# Shaping a minibinder against a SnoaL-like domain protein

Target, a SnoaL-like domain-containing protein from Mycobacteriales: MDTTEDVARRFYRALSRKDADALFALLADDFEGLVSAGMPHGVGGEHHGRVAMITDVWGRIDALYDVEVIPREYLALDTADGRVVVLGTYRGTARERQARVDAAFAHVITVKNEQITALQQITDTVRWHIPTRPVTARVARDV

Starting minibinder, 78 residues: SELLGIIYAKLDDLLESGGGKDEDVDEAMKELEKLGKELKEAEDEEDEEEKEEKKRKITRQLWPLFTRVVAVQDRLAQ

Predicted structure:
């Protein structure tokens, strides 16, 4: 029985169900988040503590996007450290203009004492940006 | 619930930054106060199983309220 994978699976279930109490219980109080720097809306970078990650990243993303987090593959890296890499896809829409989001991810999840102590999110960040209005008269191609 | 306090802090910041006459801010504050009162009243339930069920139902309503507050915050920042 892989406790690390079990905790990670419960984490994705909590995200899917928007279950804040489950998320607070699954994350260590001193949780450390590292989110792809290229993410829009100020969610990229380091987030110290479970409150910051839950509210400033996952809560803010859910406020701005209707996306499903779909874990596809669990890769155990180092069982002594309780670490798993999860590969998957974010799929859905930005709420603004219903822009399509379909972005691959890798999550590096560290578990200690049945709680997540760290999560690094790596994703295809350009897919999270809402396209600007089309520019149909751009002259750059004439030169 | 930690989320209750977080939502209150965000709404308080919006009120301080000139959002005090916004209808969406007012509605969110009223809903927060309602849920907070319901959560306090749930603590008076003597049956521990029923108390926890009431608290879970109320706490789950905080997430959509939070996302509404973030949406209002973004609108008012424009």
């Amino acid at each position: 029985m892989d406790t690390t994978e079990d905790v990670a699976r419960r984490f994705y279930r909590a995200l899917s169900r928007k279950d804040a109490d489950a998320l607070f219980a699954l994350l260590a109080d001193d949780f450390e988040g590292l989110v792809s720097a290229g993410m829009p809306h100020g969610v990229g970078g380091e987030h110290h503590g479970r409150v910051a990650m839950i509210t400033d990243v996952w809560g803010r993303i859910d406020a701005l996007y209707d996306v499903e987090v779909i874990p596809r593959e669990y890769l155990a890296l180092d069982t002594a450290d309780g670490r798993v890499v999860v590969l998957g896809t974010y799929r859905g829409t930005a709420r603004e203009r219903q822009a399509r989001v379909d972005a691959a991810f890798a999550h590096v999840i560290t578990v200690k004492n049945e709680q997540i102590t760290a999560l690094q999110q790596i994703t295809d960040t350009v897919r999270w940006h809402i396209p600007t209005r089309p520019v149909t008269a751009r002259v750059a191609r004439d030169v | 619930s930690e989320l209750l306090g977080i939502i209150y802090a965000k709404l308080d910041d919006l009120l301080e930054s000139g959002g005090g006459k916004d209808e969406d801010v007012d509605e969110a504050m009223k809903e927060l106060e309602k849920l907070g009162k319901e959560l306090k009243e749930a603590e008076d339930e003597e049956d521990e199983e029923e108390k926890e069920e009431k608290k879970r139902k109320i706490t789950r309503q905080l997430w959509p309220l939070f996302t509404r507050v973030v949406a209002v915050q973004d609108r008012l920042a424009q």

The target's site combines a loop (K18, D19) with helical residues, including A20, D21, F24 and a stretch from R50 to A63. The binder meets it with helices 1 and 3. Every structure and outcome here is an in silico prediction, not a measurement.

Each mutant is made from, and compared with, the best design so far. Mutations are always in the binder.

## The two contact helices

Q: Binder E2 lies against target F24 and forms a salt bridge with R50, while binder L3 touches A20. How does E2F+L3F fare?

A: It is inferior by the score. No reliable binding arrangement emerges. Two rings may be too bulky here, but their effects cannot be separated.

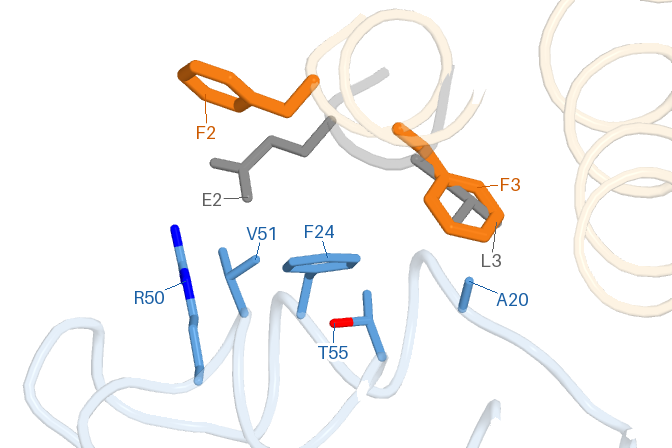
E2F+L3F overlaid on the earlier pose near target A20, F24 and R50, with old side chains gray, new ones orange and target residues blue. Each close-up shows one of several predicted models, with close polar atoms joined by dashes; a bond that most other predictions lack is treated as absent in the text.

Q: Binder W63 contacts target K18, A20, I54, W58 and G59 and hydrogen-bonds to D62. Binder T67 touches D62 and A63. What does W63Q+T67K do?

A: The score rates it far inferior, and its placement is uncertain. Losing the broad ring, adding a charge, or both could be responsible.

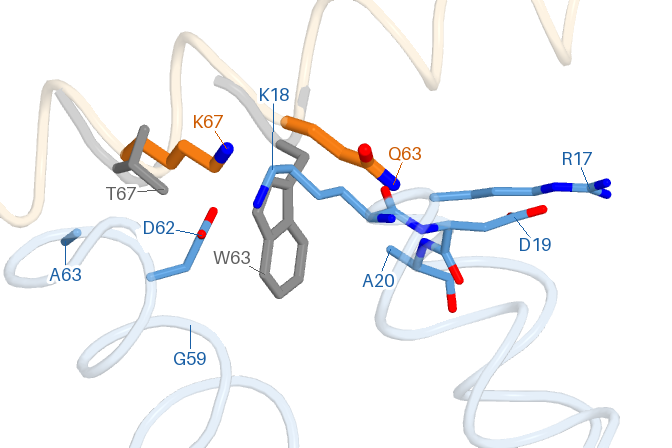
W63Q+T67K overlaid on the earlier pose near target K18, D62 and A63.

Q: What about W63F alone, at that same spot between target K18 and D62?

A: This mutant is inferior, with no dependable pose. Phenylalanine is smaller and lacks tryptophan's hydrogen-bonding NH, so aromatic character alone seems insufficient.

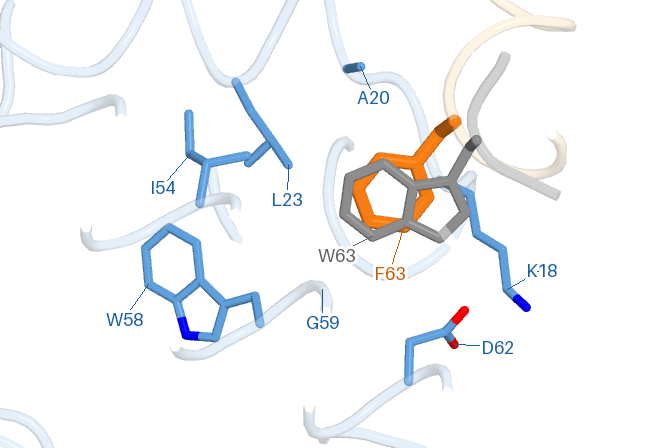
W63F with target K18, I54, W58 and D62.

Q: Binder L3 rests on target A20. What follows from L3Y?

A: An inferior score follows, and the binder cannot be placed with confidence. A rigid, hydroxyl-bearing ring may fit beside A20 less easily than leucine.

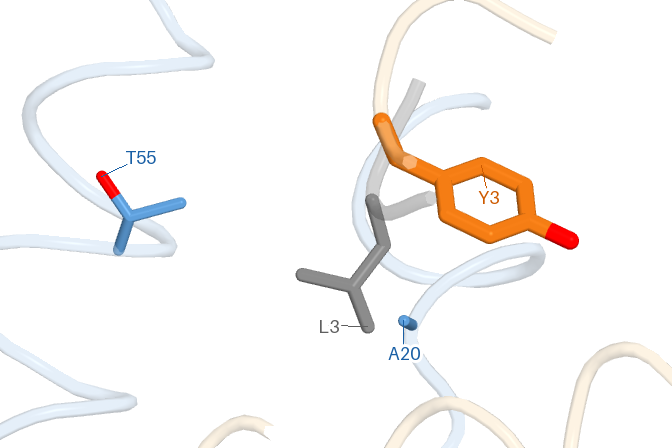
L3Y overlaid on the earlier pose near target A20 and T55.

Q: E2M replaces the binder glutamate that touches target F24 and pairs with R50. What happens?

A: The score is about level. M2 keeps the F24 contact without the salt bridge, suggesting that the charge pair is dispensable.

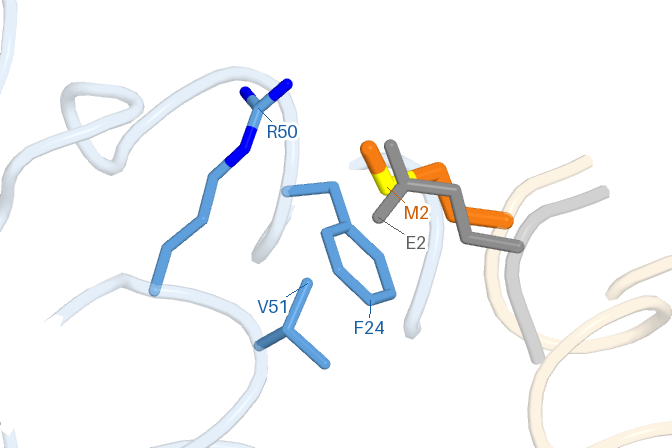
E2M with target F24, R50 and V51.

Q: How does E2L, a branched replacement beside target F24 and R50, compare?

A: Again the two designs are roughly tied. L2 touches F24, while binder W63 trades contact with W58 for closer contact with D62. An aliphatic chain apparently serves as well as glutamate.

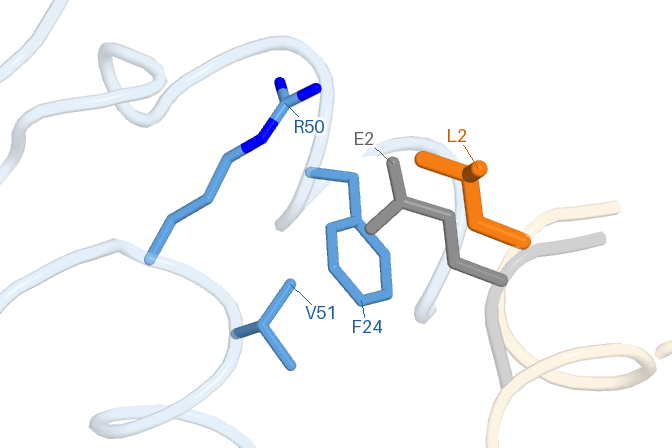
E2L with target F24, R50 and V51.

## Helix 3 and the target's K18 to A63 surface

Q: Binder W63 covers target I54 and W58 and hydrogen-bonds to D62. What is the effect of W63R?

A: By the score it is far inferior, and no trustworthy pose results. Arginine could in principle pair with D62, but probably cannot replace a broad nonpolar face.

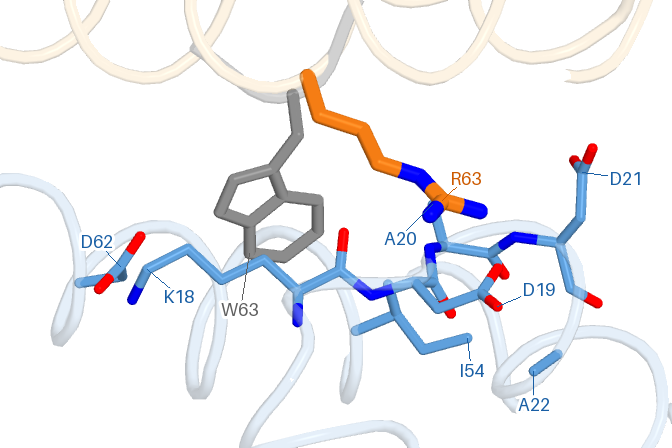
W63R overlaid on the earlier pose near target K18, I54 and D62.

Q: Binder V70 touches target R60 and A63. How does V70I perform?

A: It is superior by the score and becomes the best design so far. I70 keeps both contacts and adds G59, though binder I6 loses V51. The extra carbon likely fills space left open by a glycine, which has no side chain.

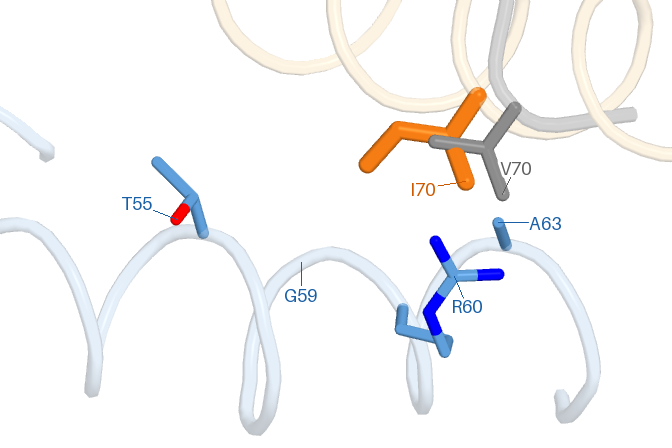
V70I with target G59, R60 and A63.

Q: Binder I70 now spans target G59, R60 and A63. What does I70H bring?

A: The result is far inferior, with the binder's position unresolved. A flat, polar ring probably matches this patch poorly compared with a branched hydrocarbon.

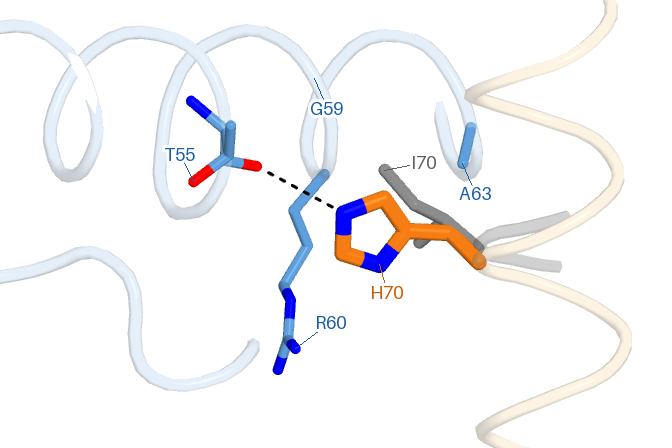
I70H with target G59, R60 and A63.

Q: Binder T59 touches target D21, and I70 covers G59, R60 and A63. How does T59N+I70M rank?

A: It ranks as inferior. N59 hydrogen-bonds to D21, but M70 retains only R60. The lost coverage may outweigh the new bond, although neither mutation is tested alone.

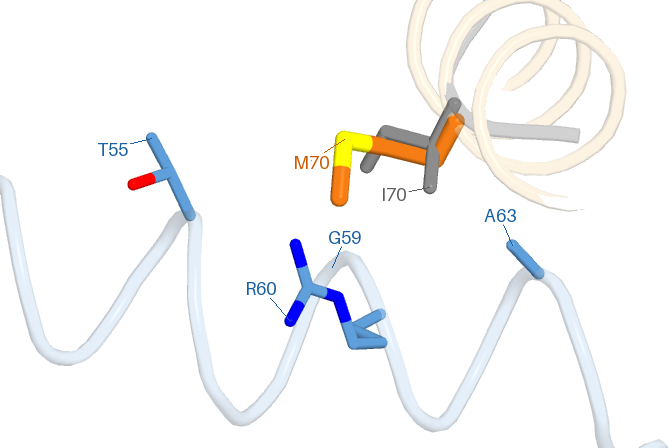
I70M with target G59, R60 and A63.

Q: In this design, binder W63 reaches target L23 as well as its earlier partners. What comes of W63D?

A: The mutant scores as far inferior and has no credible placement. Aspartate is probably too short and polar to cover the surface, and target D62 may repel it.

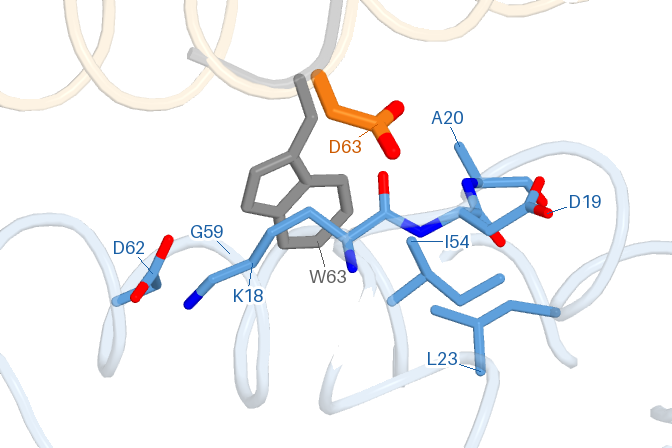
W63D overlaid on the earlier pose near target L23, I54 and D62.

Q: Binder T59 contacts target D21, while binder Q73 only grazes R60. What does T59Y+Q73W yield?

A: It is inferior by the score. Y59 still meets D21 and W73 remains marginal, so the rings find no new partners. Elsewhere, binder I6 shifts from T55 to F24 and V51, and W63 leaves A20 while leaning on D62. These contacts do not clearly explain the decline.

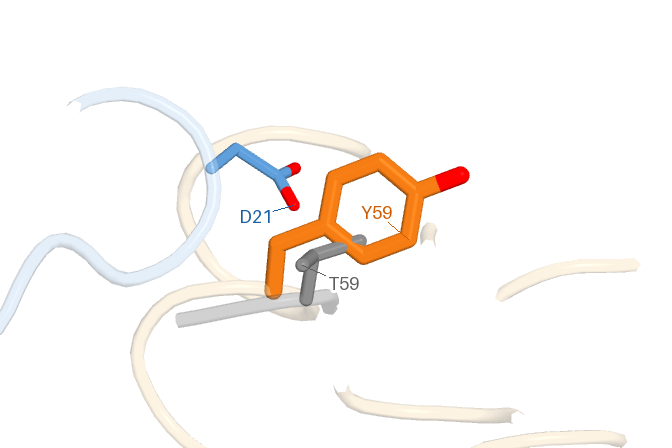
T59Y with target D21.

Q: Binder T67 sits against target D62 and A63. How does T67R do?

A: The score puts it far below the best design so far. R67 keeps both contacts and forms a salt bridge with D62, but also presses against the positive target R95, while binder W63 loses W58. Repulsion and disturbed packing plausibly outweigh the bridge.

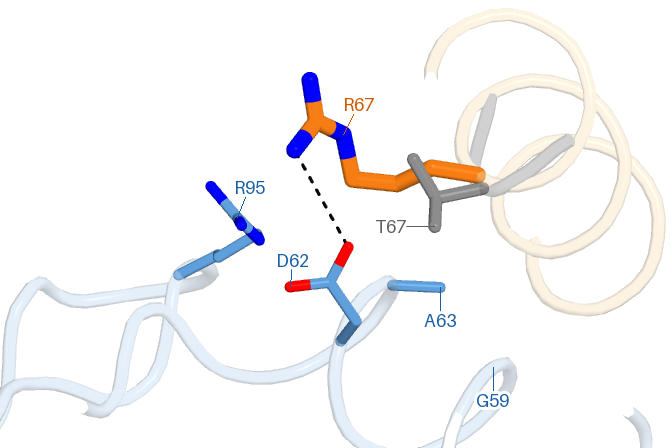
T67R with target D62, A63 and R95.

## Around target D21, F24, T55 and D62

Q: Binder I6 currently touches target T55. What is the outcome of I6V?

A: This mutant is superior and is carried forward. V6 meets F24 and V51 instead, binder K10 takes over T55, and binder F66 gains I54. Binder T59 loses D21 and W63 loses W58. The smaller side chain may let the helices settle differently.

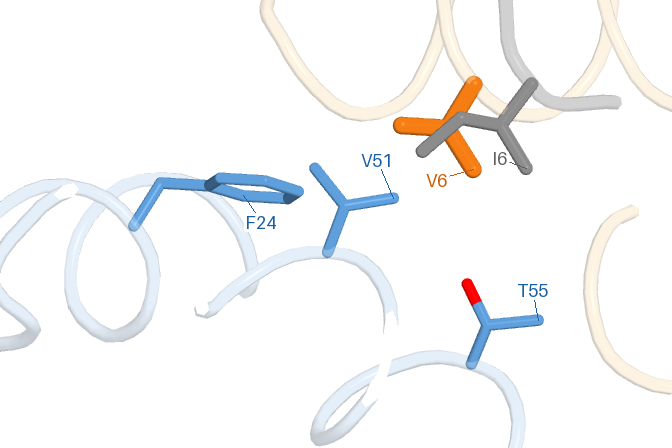
I6V with target F24, V51 and T55.

Q: Binder P64 has no persistent target contact, and T67 touches D62 and A63. How does P64D+T67V compare?

A: It is far superior by the score, and both mutations are kept. D64 likewise makes no lasting contact, and V67 keeps threonine's partners. Binder T59 hydrogen-bonds to D21, binder R60 reaches K18, and W63 regains W58 but loses A20. Removing proline may regularize helix 3, and valine may suit A63, but neither can be credited alone.

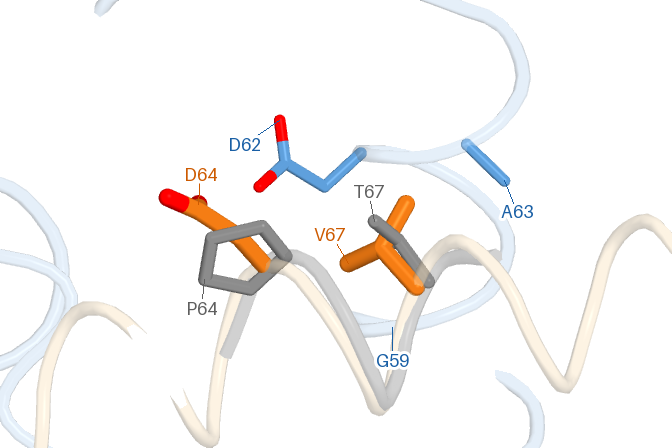
P64D+T67V with target G59, D62 and A63.

Q: Binder T59 now touches target A20 and hydrogen-bonds to D21. What does T59V change?

A: The score hardly moves, so T59 stays. V59 contacts A20 and D21, and binder S1 picks up a hydrogen bond to D21. Similar shape, or that substitute bond, may make up for the missing hydroxyl.

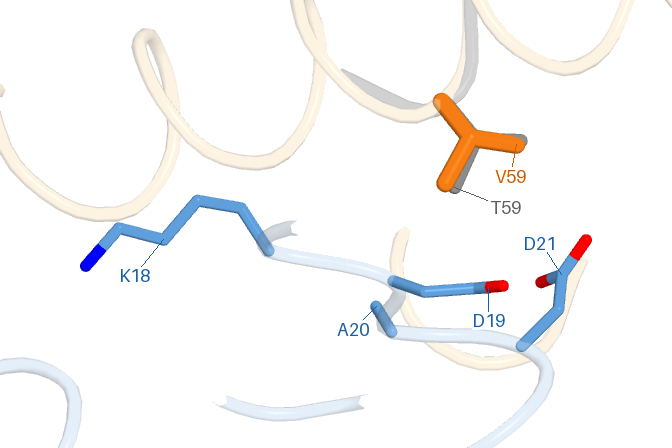
T59V with target A20 and D21.

Q: Binder E2 still touches target F24 and pairs with R50. How does E2F fare on its own?

A: It proves inferior by the score. F2 reaches A20, F24 and I54 but gives up the salt bridge. Binder S1 and T59 add contacts with D21 and V6 moves from V51 to T55, while L3 loses F24 and F66 loses I54. Since methionine and leucine were tolerated in the starting design, the ring probably costs more by displacing neighbors than by removing the charge.

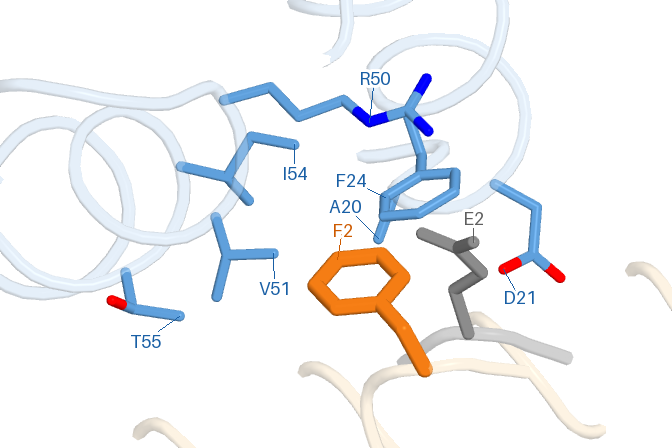
E2F with target A20, F24, R50 and I54.

## What this target wants from a binder

The best design overall carries I6V+P64D+T67V+V70I. It is far superior to the start by the score, and its interface is predicted with confidence.

Final sequence: SELLGVIYAKLDDLLESGGGKDEDVDEAMKELEKLGKELKEAEDEEDEEEKEEKKRKITRQLWDLFVRVIAVQDRLAQ

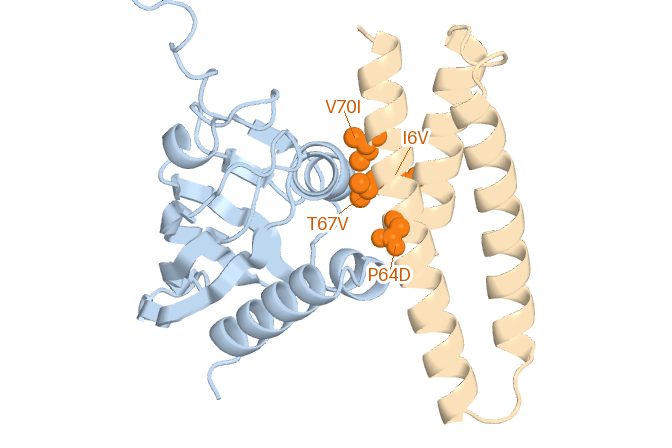
The final complex, with the target pale blue, the binder pale orange and side chains that differ from the start as orange spheres.

The predictions favor tryptophan at binder position 63, covering target K18, I54, W58 and G59 and hydrogen-bonding to D62. Every replacement tried was inferior. Further along helix 3, they favor compact, branched nonpolar side chains: isoleucine at 70 against target G59 and R60, and valine at 67 against D62 and A63, the latter tested only alongside P64D. Position 59 accepts threonine or valine beside target A20 and D21.

On helix 1, they favor valine at 6 against target V51, and leucine over tyrosine at 3. Position 2 accepts glutamate, methionine or leucine against target F24.

The final model also has binder K10 and F66 against target T55, and salt bridges from binder R56 to target D19 and from binder D74 to target R60. None of these binder positions was mutated, so their importance is untested.

The predictions argue against aromatic rings at 2 and 3, histidine at 70, and arginine at 67, near target R95. On this surface, a well-fitting shape appears to matter more than an added salt bridge or extra bulk.